The target is a DUF4440 domain-containing protein from Bacteroidota: MRNCVLTLLLLSLSYFAIAQSKADQDEIYGILNRQNGDWNRGDVKSFMKGYWESDSLMFVGKNGVTYGYNQTYENYLKRYPDRASMGTLKFEFINLTFPAKNAAFLVGKWNLTRPEKGDIGGHYTLLWKKIKGKWLIICDHSS

The starting antibody Fv, numbered sequentially along each chain, is: VH: QVQLVQSGAEVKKPGSSVKVSCKASGGTSDSYVFHWVRQAPGQGLEWIGRINAKNGKTNYNQKFKGRATITADKSTSTAYMELSSLRSEDTAVYYCARLFVKKGTRRKYWGQGTLVTVSS VL: QIQLTQSPSSLSASVGDRVTITCSASSSVNEIYWYQQKPGKAPKAWIYYTNKLYSGVPSRFSGSGSGTDYTLTISSLQPEDFATYYCQQLYEIPYTFGGGTKVEIK

Here is the predicted structure of the unmutated complex.
């Protein structure tokens, strides 16, 4: 009798942990899929909503580190001033891991199909943190 | 002034090949793609393919894959389109086109066209 | 591949007329590009991103639409507007053109 109760408790805890991880995974992929749509509508402002709105946000690019949400936004607008430059974005998700309960690490590929300007693409890594119940990108390293 | 200048008209026999050139001059652009389009007599426009002159990557209309070869020479700002195994239905005017964007000005330029006649 | 159907294939109109040309895509595209071509000449880029005029295009031209259905409108036709108009999609390869709409003098 006591062993059956302990076994049921252990099974229920495992099921809850699996369900929680699945929910977090779905939320992160959902944010990225929404960002993909926002980009493809030309809506950089909405695309930015996936990022941590903080001066401590890091964006690591070919030319170094950008600090802060506002500077990251301005850099996107400068680099992608029109629909021809933005192209059509496609994400490929390679791997998503959770180093901690409220931290996630995603590895992926991005491609911009640009009929007039030429296609560009690369890989990225995204460090996520769950802040006040919301998953936010706190560091984006794209190459 | 910006221009796309193409090579001159050609008359070819069936089964041979033709190579058309397209030289960009008179400006700079961060838009590196050359498109090739053709128009048979009395017909509409047909997209052949494109090349990214920065990295040499190409995409073709599947209709022409295996017969069309698009290349570019970055040092001379020139794109080339070679069509092999020519047939009478390849008789057309061949155009190159490229977008130029500079300081708030957007223009898409077309070359003057190159008539290729394949005589049976 | 995405097919673009232009309608009408030809039309006759008088100077001063309002002219509307349609371009219908077989599947959704993000935007449509328009070209004007006069006999014996290369096409000229006319409208980009559905509704933006290239430099030098007269303001009597306008474009609209979304999804699969797009239009080019000439509010008051002028003698220099008699030409063939083509639409093109740049959404997916091959970057197809519509069959053209010939605008002729009535």
């Amino acid at each position: 009798m006591r062993n059956c109760v302990l076994t049921l408790l252990l099974l229920s805890l495992s099921y809850f942990a699996i369900a929680q991880s699945k929910a977090d995974q779905d939320e992160i992929y959902g944010i990225l899929n929404r960002q993909n749509g926002d980009w493809n509508r030309g809506d950089v402002k909405s695309f930015m909503k996936g990022y941590w709105e903080s001066d401590s946000l890091m964006f690591v690019g070919k030319n170094g580190v950008t600090y802060g949400y506002n500077q990251t936004y301005e850099n996107y607008l400068k680099r992608y001033p029109d629909r021809a430059s933005m192209g059509t974005l496609k994400f490929e998700f390679i791997n998503l891991t959770f180093p901690a309960k409220n931290a996630a690490f995603l590895v992926g590929k991005w491609n911009l199909t640009r009929p007039e300007k030429g296609d560009i693409g690369g890989h990225y890594t995204l460090l996520w943190k769950k802040i006040k119940g919301k998953w936010l990108i706190i560091c984006d390293h794209s190459s | 002034q910006v221009q796309l200048v193409q090579s001159g008209a050609e008359v070819k026999k069936p089964g041979s090949s033709v190579k058309v050139s397209c030289k960009a001059s008179g400006g700079t652009s961060d838009s590196y793609v050359f498109h090739w389009v053709r128009q048979a007599p009395g017909q509409g426009l047909e997209w052949i393919g494109r090349i990214n002159a920065k990295n040499g990557k190409t995409n073709y209309n599947q209709k022409f894959k295996g017969r069309a070869t698009i290349t570019a020479d970055k040092s001379t700002s020139t794109a080339y389109m070679e069509l092999s195994s020519l047939r009478s239905e390849d008789t057309a005017v061949y155009y190159c086109a490229r977008l130029f964007v500079k300081k708030g000005t957007r223009r898409k330029y077309w070359g003057q066209g190159t008539l290729v006649t394949v005589s049976s | 591949q995405i097919q673009l159907t232009q309608s009408p294939s030809s039309l006759s109109a008088s100077v001063g007329d309002r002219v509307t040309i349609t371009c219908s895509a077989s599947s959704s595209v993000n935007e449509i590009y328009w070209y004007q071509q006069k006999p014996g000449k290369a096409p000229k880029a006319w409208i980009y991103y559905t509704n933006k005029l290239y430099s030098g295009v007269p303001s009597r031209f306008s474009g609209s639409g979304s999804g699969t259905d797009y239009t080019l409108t000439i509010s008051s036709l002028q003698p220099e507007d008699f030409a063939t108009y083509y639409c093109q999609q740049l959404y997916e390869i091959p970057y197809t053109f519509g069959g053209g709409t010939k605008v002729e003098i009535k």

However plausible they look, the structures and binding effects described here are computed predictions, not measurements.

What happens when the starting design takes heavy-chain Asn52→Asp and light-chain Ile93→Ala?

The modelled interaction gets stronger, and this design becomes the baseline. Heavy-chain Asp52, like the asparagine, only brushes target Gly118 and Asp119, though it also approaches target Lys117. Light-chain position 93 has no lasting contact either way. Nearby contacts shift: heavy-chain His35 and Arg50 now pack against target Pro115, while heavy-chain Asp30 loses its salt bridge to target Lys117. These exchanges do not clearly explain the gain.

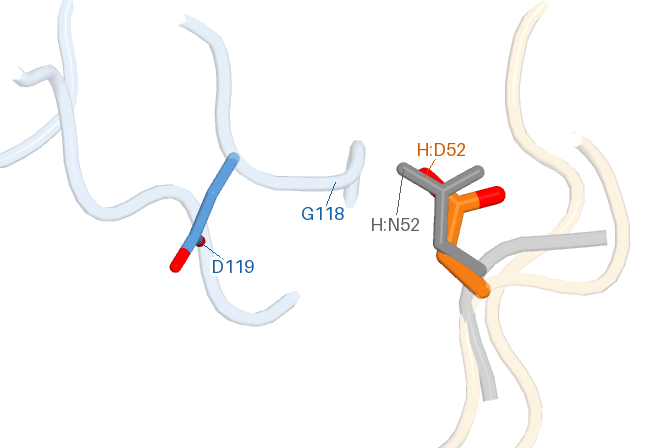
Heavy-chain Asn52→Asp is shown near target Gly118 and Asp119, with the old side chain gray, the new one orange and target residues blue. These views use one predicted model apiece and draw its polar contacts as dashes; the text counts only contacts that most of the models share.

How does the baseline respond to heavy-chain Ser31→Gln with light-chain Tyr33→His?

The predicted effect is neutral, and neither change is kept. The glutamine gives up serine's hydrogen bond to the backbone of target Glu116, and the histidine loses tyrosine's faint contact with that residue. New contacts may compensate, including a salt bridge between heavy-chain Lys57 and target Asp119.

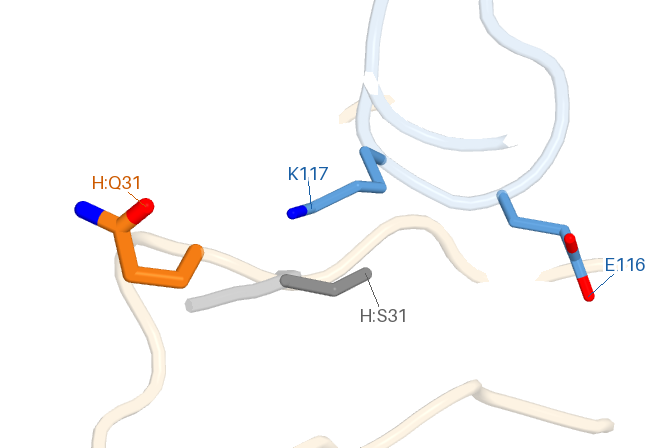
Heavy-chain Ser31→Gln is shown with target Glu116 and Lys117.

What follows from heavy-chain Asp30→Glu and Arg106→Leu, plus light-chain Glu31→Met and Tyr49→Val?

This design is predicted to bind far more weakly and is discarded. Leucine and methionine are uncharged, so the salt bridges to target Glu116 and Arg83 disappear. Valine lacks the hydroxyl of tyrosine, and the hydrogen bond to the backbone of target Ala84 goes too. Heavy-chain position 30 has little contact to lose. Stripping polar partners from a charged surface probably explains the decline.

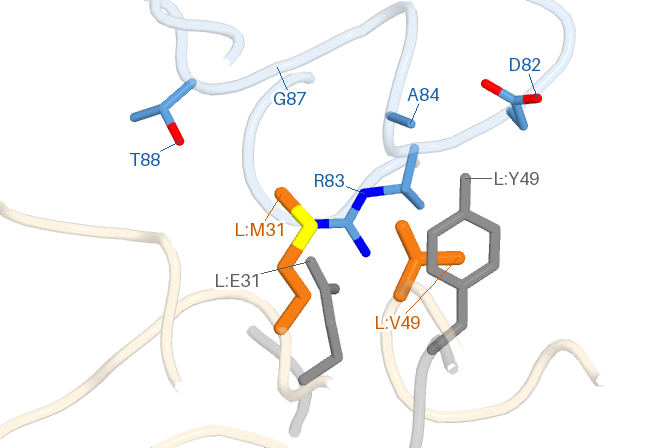
Light-chain Tyr49→Val and Glu31→Met are shown with target Asp82, Arg83 and Ala84.

What does pairing heavy-chain Arg106→Tyr with heavy-chain Lys108→Gly do?

The pair is predicted to destabilize the complex greatly, so the baseline stands. Both original CDR-H3 residues form salt bridges with target Glu116. The tyrosine instead lies against target Ala84 and hydrogen-bonds to its backbone, while the glycine makes no lasting contact. Light-chain Tyr33 gains a hydrogen bond to target Glu116, apparently a poor substitute for the positive charges.

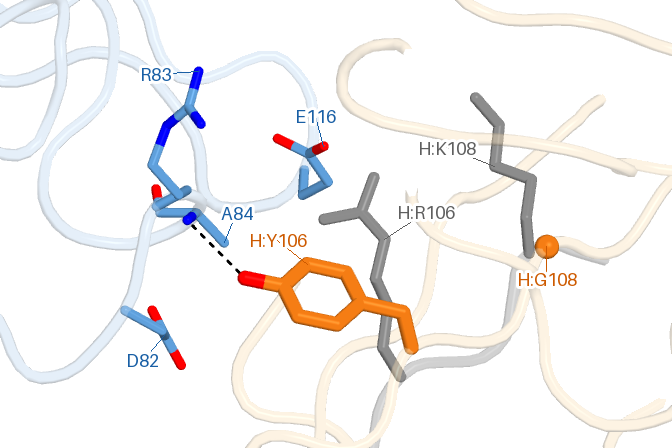
Heavy-chain Arg106→Tyr and Lys108→Gly are shown with target Asp82, Ala84 and Glu116, the old binder laid onto the new pose.

How do heavy-chain His35→Met and Lys108→Asn fare together?

The design is inferior by the score and is dropped. Methionine still rests against target Pro115 but cannot donate histidine's hydrogen bond to its backbone. Asparagine, shorter than lysine and neutral, loses the salt bridge to target Glu116. Either loss could account for the result.

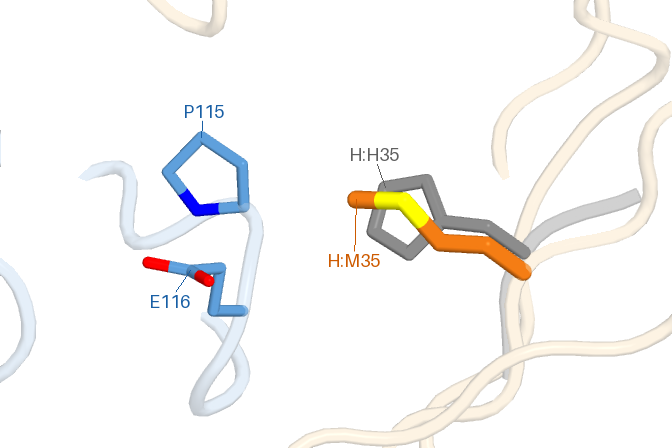
Heavy-chain His35→Met is shown beside target Pro115 and Glu116.

What is the effect of light-chain Asn30→Asp and Tyr49→Asp?

Predicted binding is about the same, and the baseline stays. Light-chain position 30 trades a hydrogen bond to the backbone of target Asn40 for packing and a salt bridge with target Arg83. Light-chain Asp49 still touches that arginine but loses tyrosine's contacts with target Asp82 and Ala84. The added charge pairing may offset those losses.

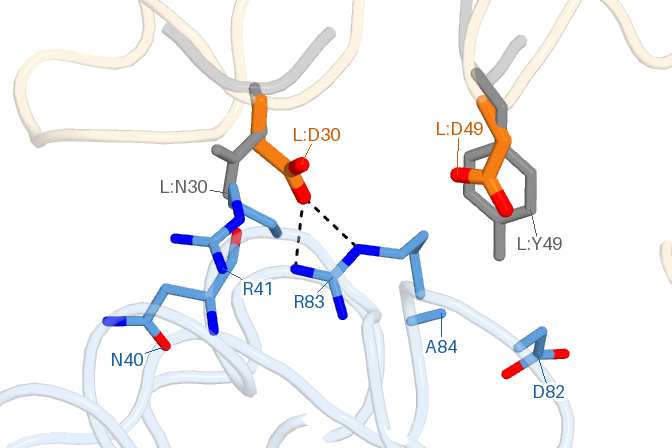
Light-chain Asn30→Asp and Tyr49→Asp are shown with target Asn40, Asp82, Arg83 and Ala84.

What if heavy-chain Lys108→Ser accompanies light-chain Tyr95→Asn?

The modelled interaction gets weaker, and both changes are set aside. Serine cannot maintain the salt bridge to target Glu116. In CDR-L3, asparagine only grazes target Pro115, where tyrosine packs against it. Aromatic rings make good partners for proline, so lost packing may add to the cost of the lost charge.

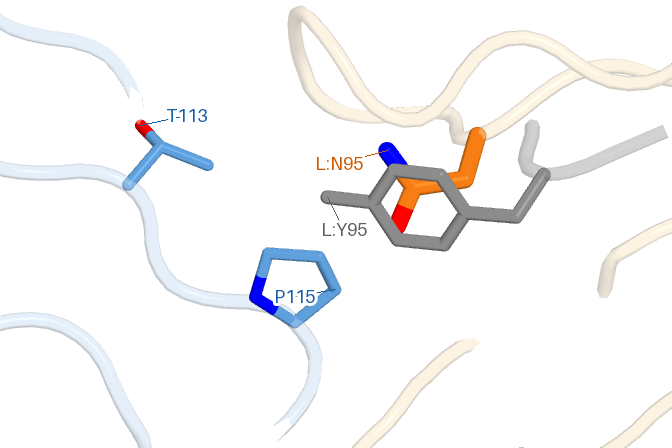
Light-chain Tyr95→Asn is shown near target Thr113 and Pro115.

How does a design with heavy-chain Ser31→Asn and Val33→Tyr, and light-chain Glu31→Arg and Tyr95→Leu, compare?

It is far inferior by the score and is not kept. No reliable pose emerges, so only the old contacts offer clues. A bulky tyrosine may not fit where heavy-chain Val33 meets target Glu116 and Lys117. The arginine reverses a charge paired with target Arg83, and the leucine removes an aromatic partner of target Pro115.

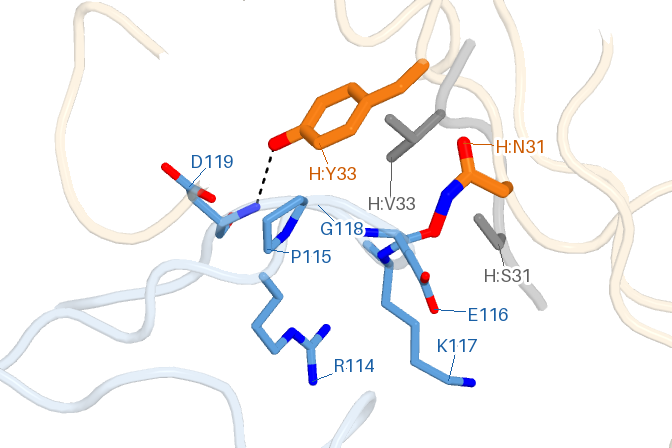
Heavy-chain Val33→Tyr and Ser31→Asn are shown along the target loop from Arg114 to Asp119.

What comes of heavy-chain Arg106→Tyr with light-chain Leu90→Ala?

The predicted effect is negative, leaving the baseline in place. The tyrosine packs against target Asp82 and Ala84 and hydrogen-bonds to the former, but arginine's salt bridge to target Glu116 is gone. The small alanine reaches target Pro115 but no longer Glu116. Contacts with this glutamate seem to matter more than those gained.

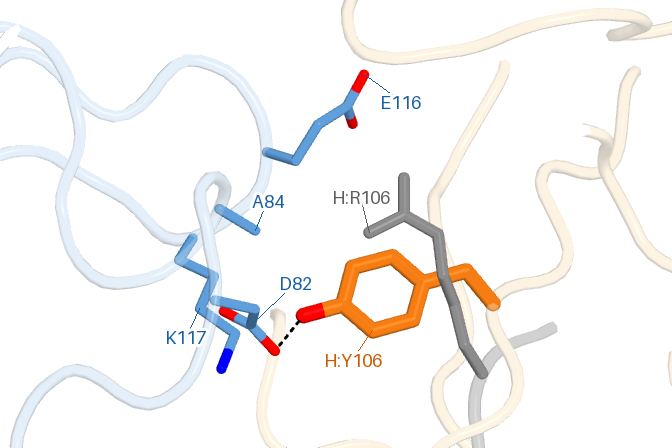
Heavy-chain Arg106→Tyr is shown with target Asp82, Ala84 and Glu116.

What happens with heavy-chain Arg50→Lys and light-chain Tyr33→Leu, Leu90→Met and Tyr95→Phe?

The modelled interaction gets much weaker, and the design is dropped. Its placement is too uncertain to assign new contacts. In the baseline, heavy-chain Arg50 bonds to the backbone of target Arg114, lies against Pro115 and pairs with Asp119, a span that lysine's smaller charged tip may not cover. Light-chain Leu90 and Tyr95 also flank target Pro115, so several conservative changes may add up.

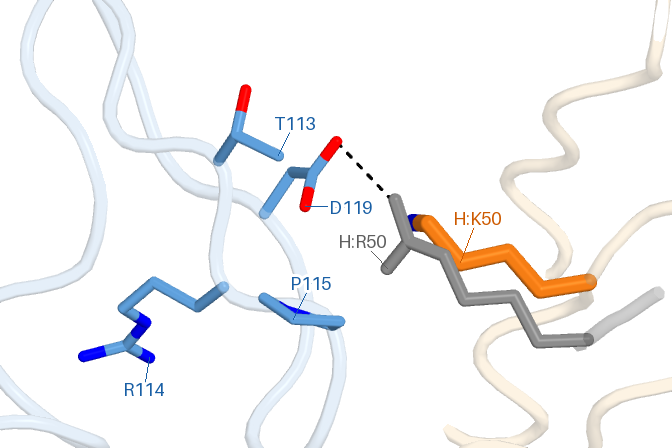
Heavy-chain Arg50→Lys is shown with target Arg114, Pro115 and Asp119.

Where do heavy-chain Asp30→Tyr and light-chain Asn30→Asp lead?

They are predicted to destabilize the complex substantially, and neither is retained. The tyrosine finds no lasting partner. The new aspartate loses the hydrogen bond to the backbone of target Asn40, this time without gaining a salt bridge to target Arg83. Heavy-chain Arg106 also loses its bridge to target Glu116, which may contribute.

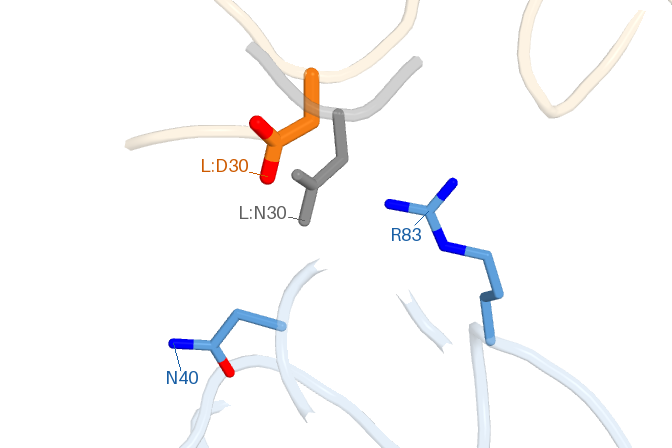
Light-chain Asn30→Asp is shown near target Asn40 and Arg83.

What results from heavy-chain His35→Trp with light-chain Tyr91→Asn?

The design is predicted to bind more tightly and becomes the baseline. Tryptophan preserves both the packing and the backbone hydrogen bond with target Pro115, and it adds packing against target Glu116. Unlike methionine, it offers a ring NH as a donor. Light-chain position 91 only skims target Thr88 before and after, making tryptophan the likelier contributor, though the changes are not tested separately.

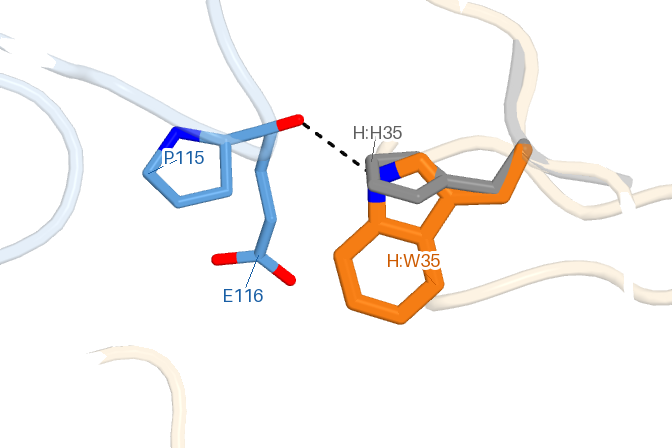
Heavy-chain His35→Trp is shown beside target Pro115 and Glu116.

How does this baseline take heavy-chain Trp35→His with light-chain Leu90→Ala?

The predicted effect is strongly negative, so both baseline residues stay. There is no dependable pose, but both changes shrink side chains that press against target Glu116, perhaps leaving that loop poorly supported. An earlier design with this same histidine and alanine does hold a pose, so the explanation is incomplete.

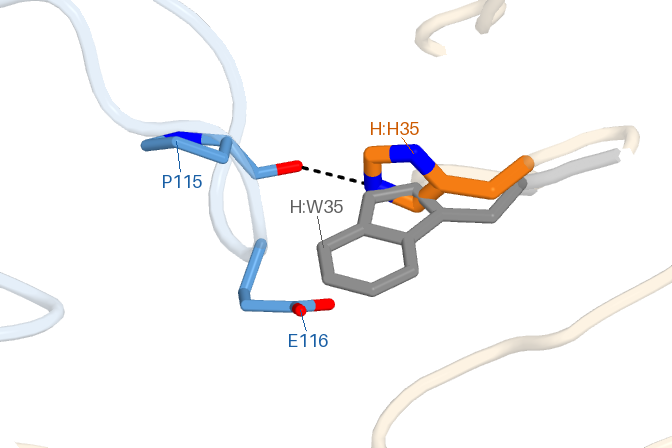
Heavy-chain Trp35→His is shown beside target Pro115 and Glu116.

What do heavy-chain Leu99→Asn, Arg106→Asn and Lys108→Tyr do alongside light-chain Asn30→Gln?

The design is predicted to bind far more weakly and is discarded. Its new contacts cannot be read with confidence. The heavy-chain changes all replace partners of target Glu116, including its positively charged ones, which is a plausible cause. Lengthening light-chain Asn30 might also disturb its hydrogen bond to the backbone of target Asn40.

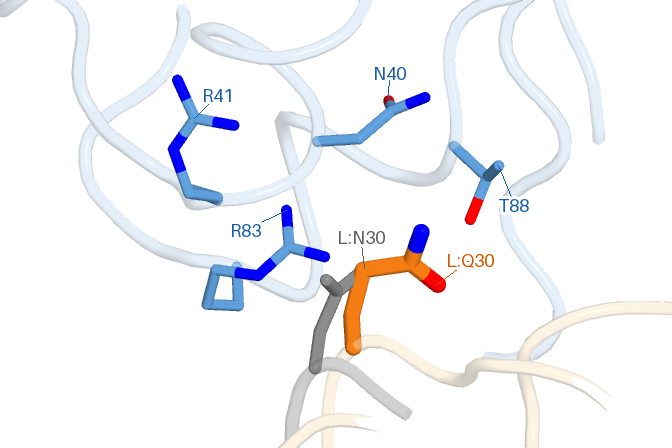
Light-chain Asn30→Gln is shown with target Asn40, Arg41 and Arg83.

What about heavy-chain Ser31→Asn, Leu99→His and Lys103→Arg with light-chain Asn30→Val?

The combination is predicted to stabilize the complex, and all four changes enter the baseline. The valine exchanges a hydrogen bond to target Asn40 for packing against target Arg41 and Arg83, whose long side chains offer nonpolar surface. Heavy-chain Asn31 and His99 preserve their predecessors' contacts with target Glu116, and heavy-chain position 103 still has no lasting partner. The new packing may explain the gain, which comes even though heavy-chain Lys108 loses its salt bridge, and Trp35 its packing, with target Glu116.

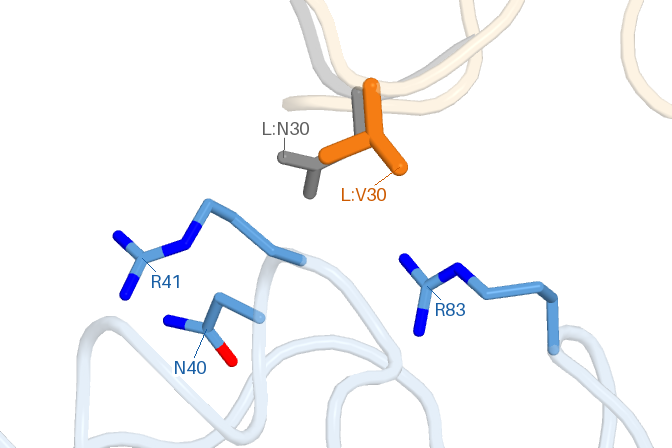
Light-chain Asn30→Val is shown with target Asn40, Arg41 and Arg83.

How do heavy-chain Asn31→Ser and light-chain Val30→Asp affect the design?

It becomes far inferior by the score, and the baseline holds. No trustworthy pose is found. Losing valine's packing against target Arg41 and Arg83 is a possible cause. Yet the same serine and aspartate occur together in an earlier design with a neutral outcome, so their effect probably depends on the surrounding residues.

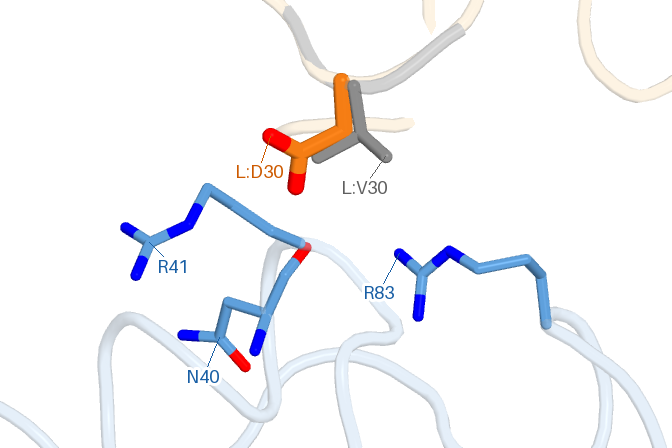
Light-chain Val30→Asp is shown with target Asn40, Arg41 and Arg83, the variant laid onto the earlier design's pose.

The best design carries heavy-chain Ser31→Asn, His35→Trp, Asn52→Asp, Leu99→His and Lys103→Arg, with light-chain Asn30→Val, Tyr91→Asn and Ile93→Ala. It is far superior to the start by the score, and its interface is predicted with confidence.

Its sequence is: VH: QVQLVQSGAEVKKPGSSVKVSCKASGGTSDNYVFWWVRQAPGQGLEWIGRIDAKNGKTNYNQKFKGRATITADKSTSTAYMELSSLRSEDTAVYYCARHFVKRGTRRKYWGQGTLVTVSS VL: QIQLTQSPSSLSASVGDRVTITCSASSSVVEIYWYQQKPGKAPKAWIYYTNKLYSGVPSRFSGSGSGTDYTLTISSLQPEDFATYYCQQLNEAPYTFGGGTKVEIK

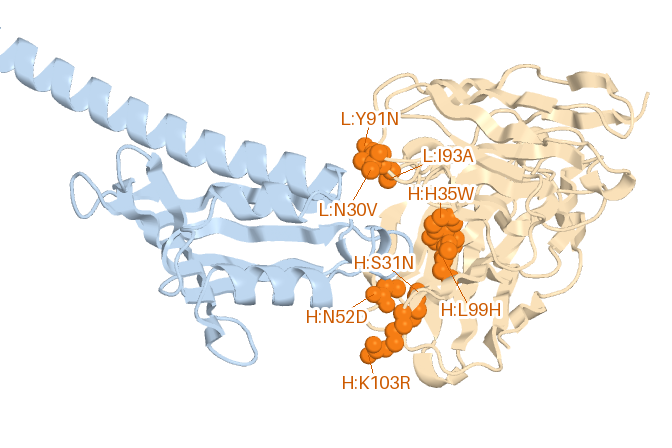
The whole final complex is shown with the target pale blue, the binder pale orange and the side chains that differ from the start as orange spheres.

The predictions favor a binder that surrounds target Pro115 and Glu116. The proline is best served by a ring that can also donate a hydrogen bond, as heavy-chain Trp35 does, together with aromatic and aliphatic packing from light-chain Tyr95 and Leu90. The glutamate takes a positive charge from heavy-chain Arg106, packing from heavy-chain Val33 and His99, and a hydrogen bond to its backbone from heavy-chain Asn31. Alongside, heavy-chain Arg50 pairs with target Asp119.

Around target Arg83, the predictions favor acidic light-chain Glu31, nonpolar light-chain Val30 and aromatic light-chain Tyr49. That tyrosine also bonds to the backbone of target Ala84, against which heavy-chain Val101 packs.

They disfavor removing the positive charges at heavy-chain positions 106 and 108, although the latter makes no salt bridge in the best design. Other changes to avoid are losing the donor at heavy-chain position 35, shrinking light-chain Leu90 or Tyr95, and neutralizing or reversing light-chain Glu31. Because every design combines changes, each of these preferences remains an inference.